A phenylalanine on one of the target's strands offers its ring to the binder, near a stretch of backbone that is open to strand pairing. The target is a DUF4649 domain-containing protein from Enterococcus, possibly just one domain of it, and the binder is a nanobody. All structures and outcomes here are computed, not measured.

Target: MLEIHYLKNGSKEIATVESPERFLASQYLEVPPFEDHYPVEEVFLDGKRITLRDRTISGLFNYLNTK

Starting nanobody: QVQLQESGGGLVQAGDSLRLSCAASGRTSSIKLMGWFRQAPGKEREFVAGIGRSSSSTHYADFVKGRFTISRDNVKNTVYLQMNSLKPEDTAVYYCAAYAGEIVRLNADSVDYWGQGTQVTVSS

Numbering runs sequentially along each chain, not by an antibody scheme. In CDR2, S54, S56 and S57 gather around that phenylalanine, target F44. S57 also hydrogen-bonds to target E3 and H5, and binder H59 to target K12. In CDR3, E102 and V104 pair with the backbone of target T16 and I14, I103 and L106 add packing, and R105 forms a salt bridge with target E13. CDR1 rests K32 on target T16.

## Variant 1: positions 56, 103 and 104

With S56→I, I103→Y and V104→T, the nanobody is expected to be a much weaker binder. No reliable pose emerges. I103 fits against target E13, A15 and F34, where tyrosine may be too bulky, but the edits cannot be separated.

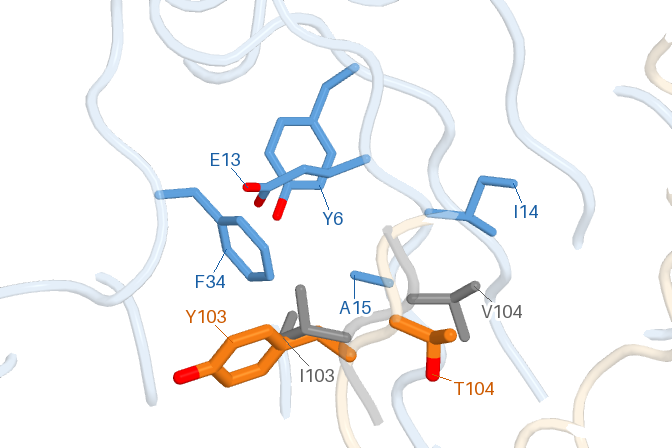
I103→Y and V104→T on the earlier pose near target I14, A15 and F34, with old side chains gray, new ones orange and target residues blue. In every panel, a dashed line is a polar contact in that particular model; the text follows the consensus of the predictions, so the two can differ.

## Variant 2: positions 52, 56 and 57

G52→S, S56→K and S57→R are expected to give a far weaker binder, with no dependable placement. Two long cations replace serines lying against target F44, plausibly crowding the ring and costing the hydrogen bonds to target E3 and H5.

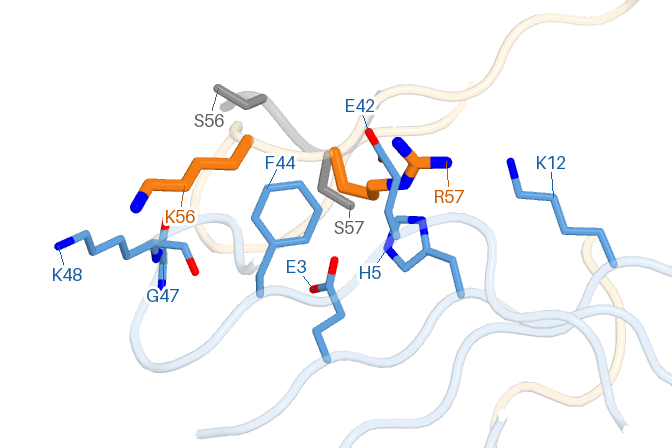
S57→R and S56→K on the earlier pose, near target E3, H5 and F44.

## Variant 3: positions 33, 56 and 106

The combination of L33→N, S56→E and L106→M is expected to be a weaker binder. Its pose is uncertain. Both leucines meet target I14, L33 only marginally, so poorer hydrophobic cover there is one possible cause.

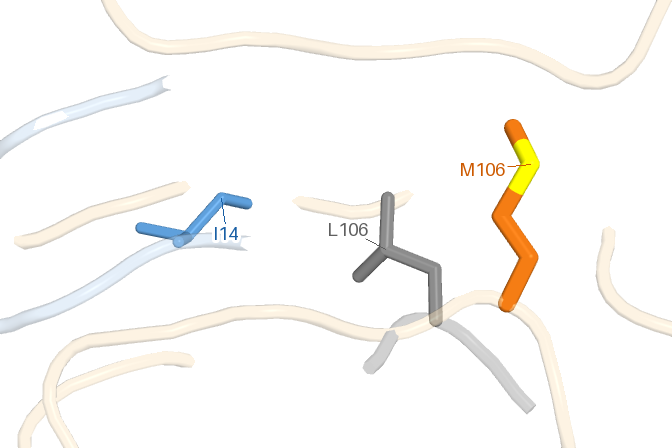
L106→M on the earlier pose, beside target I14.

## Variant 4: positions 32, 102 and 104

K32→D, E102→Y and V104→T yield what is expected to be a much weaker binder. The original residues hold target T16 and I14, largely through backbone bonds that new side chains could in principle keep. Without a trustworthy pose, the cause stays open.

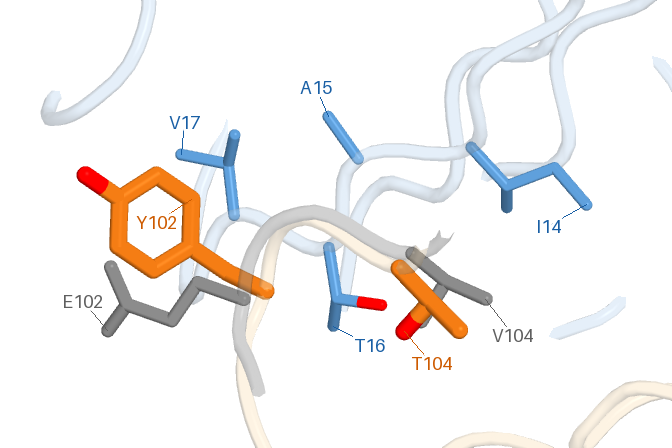
E102→Y and V104→T on the earlier pose, along target I14 to V17.

## Variant 5: position 56

S56→D alone is expected to make a stronger binder, and becomes the running best. Aspartate lies against target F44 just as serine does, so the contacts do not explain the gain. Attraction to nearby target R49 may help, though no salt bridge appears.

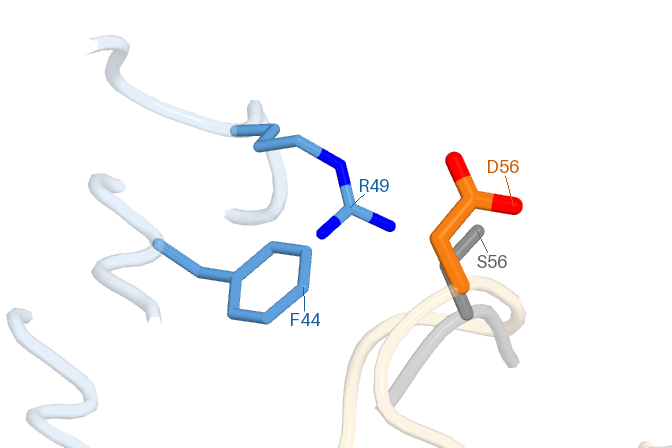
S56→D with target F44 and R49.

## Variant 6: positions 52, 56 and 57

Adding G52→L, D56→N and S57→G is expected to leave a far weaker binder than the running best. It cannot be placed reliably. Glycine lacks the hydroxyl that S57 offers target E3 and H5, while leucine may not fit where G52 skims E3.

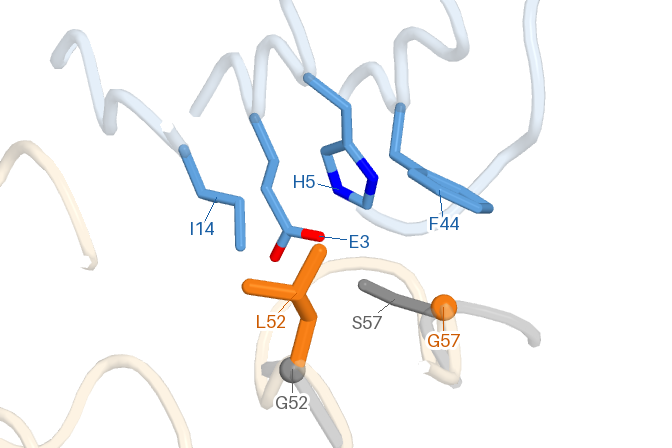
S57→G and G52→L on the earlier pose, near target E3, H5 and F44.

## Variant 7: positions 52, 57 and 104

A much weaker binder is expected from G52→K, S57→H and V104→F. No convincing pose results. Each edit adds bulk, which could push CDR2 off target E3 and F44 or disturb CDR3's pairing with target I14.

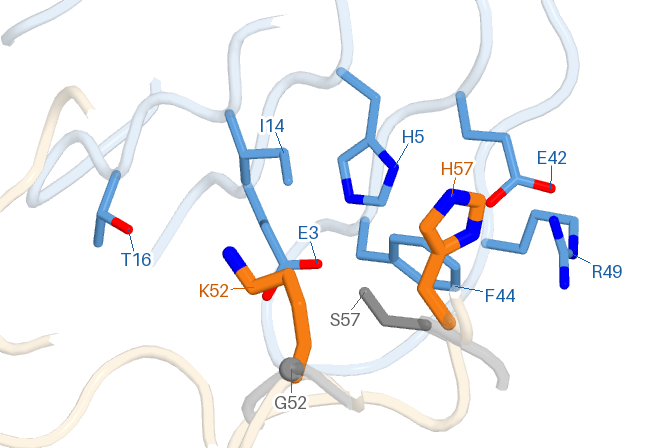
S57→H and G52→K on the earlier pose, near target E3, H5, I14 and F44.

## Variant 8: positions 53, 54 and 106

Carrying R53→Y, S54→A and L106→Q, this variant is expected to be a far weaker binder. Its placement is unresolved. In the running best, S54 touches target F44 and hydrogen-bonds to the backbone of target G47. Alanine may forfeit that bond, and glutamine brings a polar group to hydrophobic target I14.

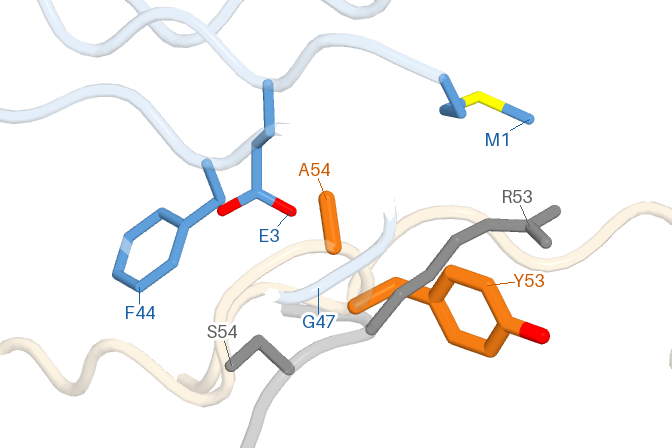
S54→A and R53→Y on the earlier pose, near target M1, E3, F44 and G47.

## Variant 9: positions 56, 99 and 102

D56→E, Y99→F and E102→Y are expected to give a stronger binder, and all three carry forward. The longer E56 keeps its contact with target F44 and reaches target R49 for a salt bridge. Y102 retains the backbone bond to target T16, adds packing there and hydrogen-bonds to target E18. Position 99 makes no steady contact either way.

The new contacts plausibly help, though no edit is isolated. E56 and Y102 also occur in variants 3 and 4, so neither is harmful in every setting.

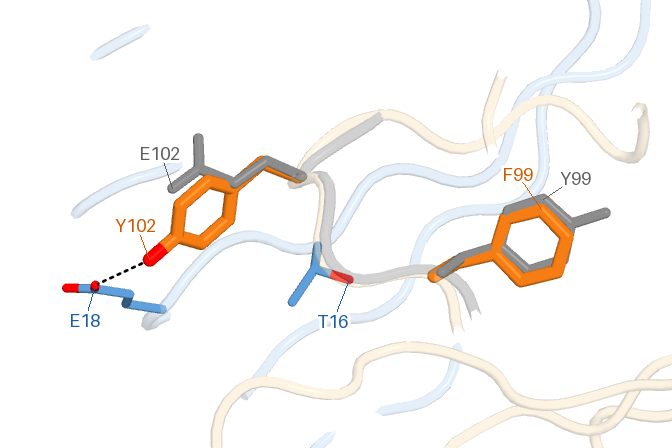
E102→Y and Y99→F with target T16 and E18.

## Variant 10: positions 57, 59 and 105

With S57→L, H59→Y and R105→H, a much weaker binder is expected. There is no reliable pose, but the edits replace the hydrogen-bond partners of target E3, H5 and K12 and the salt-bridge partner of target E13, probably too much polar anchoring to lose together.

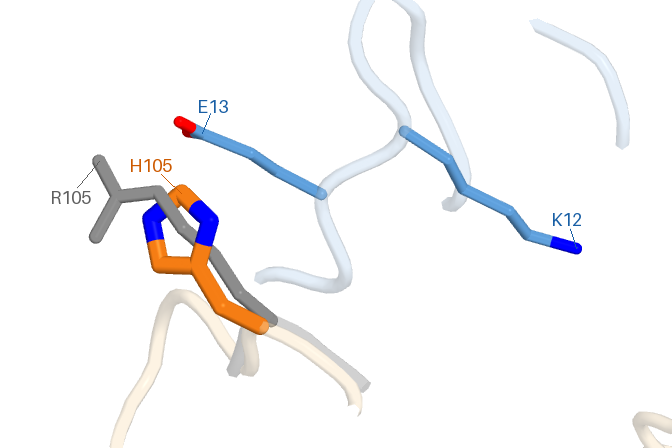
R105→H on the earlier pose, beside target K12 and E13.

## Variant 11: position 32

K32→R by itself is expected to make a far weaker binder. Both side chains are positive and both rest on target T16, so the contacts do not account for so large a drop.

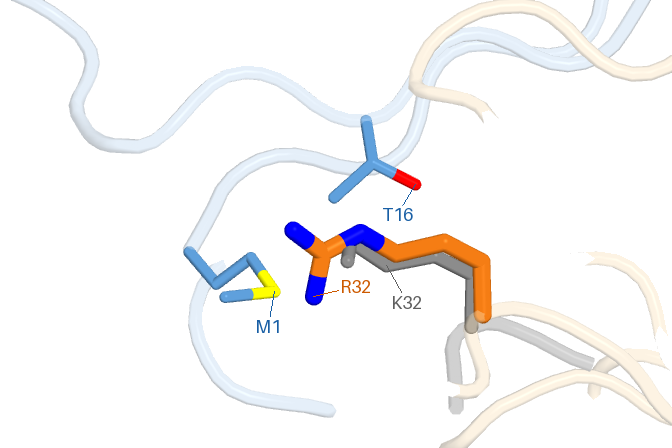
K32→R with target M1 and T16.

## Variant 12: positions 57, 102 and 103

The variant with S57→L, Y102→G and I103→R is expected to be a much weaker binder, and finds no dependable pose. The S57 hydroxyl goes, glycine may loosen the backbone paired with target T16, and arginine brings charge toward target A15 and F34. Any of these could contribute.

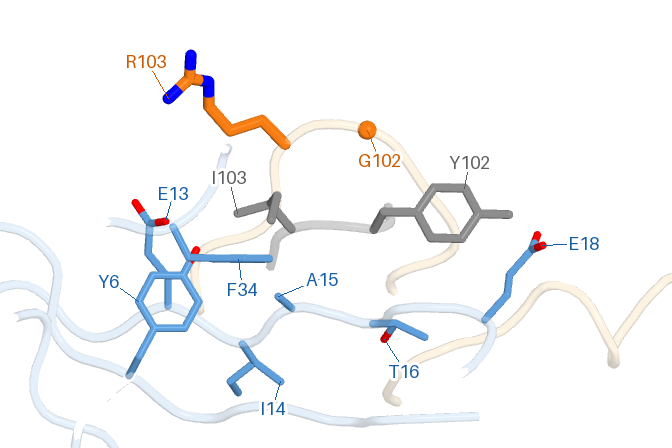
I103→R and Y102→G on the earlier pose, near target A15, T16, E18 and F34.

## Variant 13: positions 52, 59 and 105

G52→Y, H59→Q and R105→Y are expected to produce a far weaker binder. It docks differently: Y52 meets target M1 and T16, Y105 lies on target A15 and F34, and Q59 makes only glancing contacts. These apparently fail to replace the hydrogen bond to target K12 and the salt bridge to target E13.

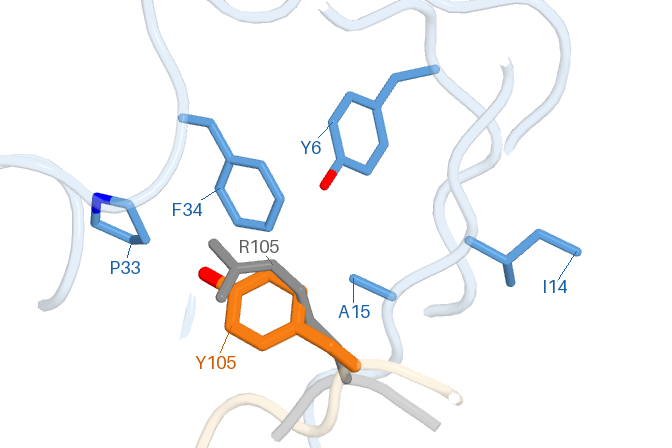
R105→Y near target A15 and F34, with the old binder laid onto the new pose.

## Variant 14: position 54

After S54→Y, the nanobody is expected to bind about as well as the running best, which stays unchanged. Tyrosine packs against target M1 and T16 instead of F44, and its backbone bonds to that of target G47. Binder S55 picks up target E3 and F44, while E56 loses target F44 and R49, and S57 its bond to target H5. Gains and losses seem to cancel.

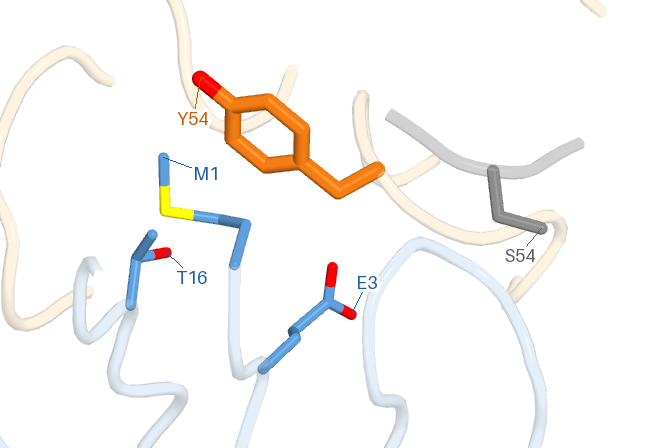
S54→Y near target M1, E3 and T16, with the old binder laid onto the new pose.

## Variant 15: position 57

The single edit S57→Q is expected to give a weaker binder. The pose changes, and glutamine only brushes target M1 and T16, giving up serine's hold on target E3, H5 and F44. Since glutamine can also hydrogen-bond, size probably matters here as well as polarity.

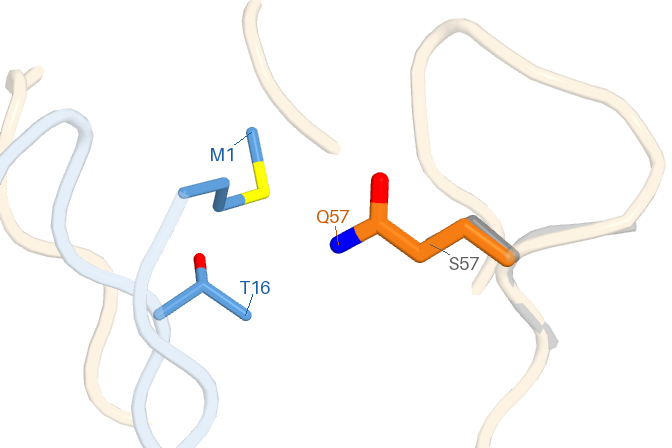
S57→Q near target M1 and T16, with the old binder laid onto the new pose.

## Variant 16: positions 53, 54 and 56

Together, R53→W, S54→Y and E56→S are expected to make a stronger binder, which becomes the running best. Y54 lies against target M1, and S55 again engages target E3 and F44. The salt bridge to target R49 goes, as do the contacts of S57 and H59 with target H5.

Since S54→Y alone is about neutral, the gain seems to need one or both of the other edits. Neither W53 nor S56 touches the target steadily, so the contacts do not say why.

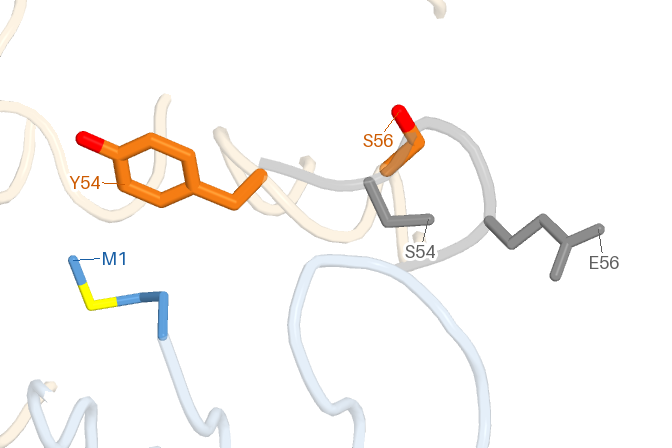
S54→Y and E56→S with target M1, the old binder laid onto the new pose.

## What the target wants

Variant 16 is the overall best, expected to be a much stronger binder than the start, with a confidently predicted interface. It carries R53→W, S54→Y, Y99→F and E102→Y, with position 56 back at serine.

Final nanobody: QVQLQESGGGLVQAGDSLRLSCAASGRTSSIKLMGWFRQAPGKEREFVAGIGWYSSSTHYADFVKGRFTISRDNVKNTVYLQMNSLKPEDTAVYYCAAFAGYIVRLNADSVDYWGQGTQVTVSS

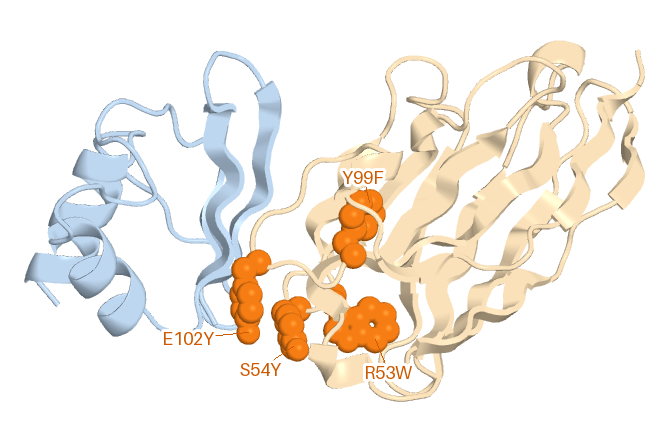
The final complex, target pale blue and binder pale orange, with side chains that differ from the start as orange spheres.

The predictions favor a CDR3 that pairs with the backbone of target T16 and I14 through Y102 and V104, the tyrosine adding packing. Around that pairing they retain aliphatic I103 against target A15 and F34, L106 on target I14, and positive R105 opposite target E13.

In CDR2 they favor small hydroxyl side chains at 55 and 57, which bond to target E3 while fitting against F44, along with H59 at target K12 and I14. An acid at 56 suits the arrangement with S54, but is dispensable in the final loop, where Y54 rests on target M1.

They most directly disfavor arginine for K32 and glutamine for S57, each tested alone. Enlarging G52, or replacing H59 or any of residues 103 to 106, also accompanies weaker predicted binding, though only ever alongside other edits.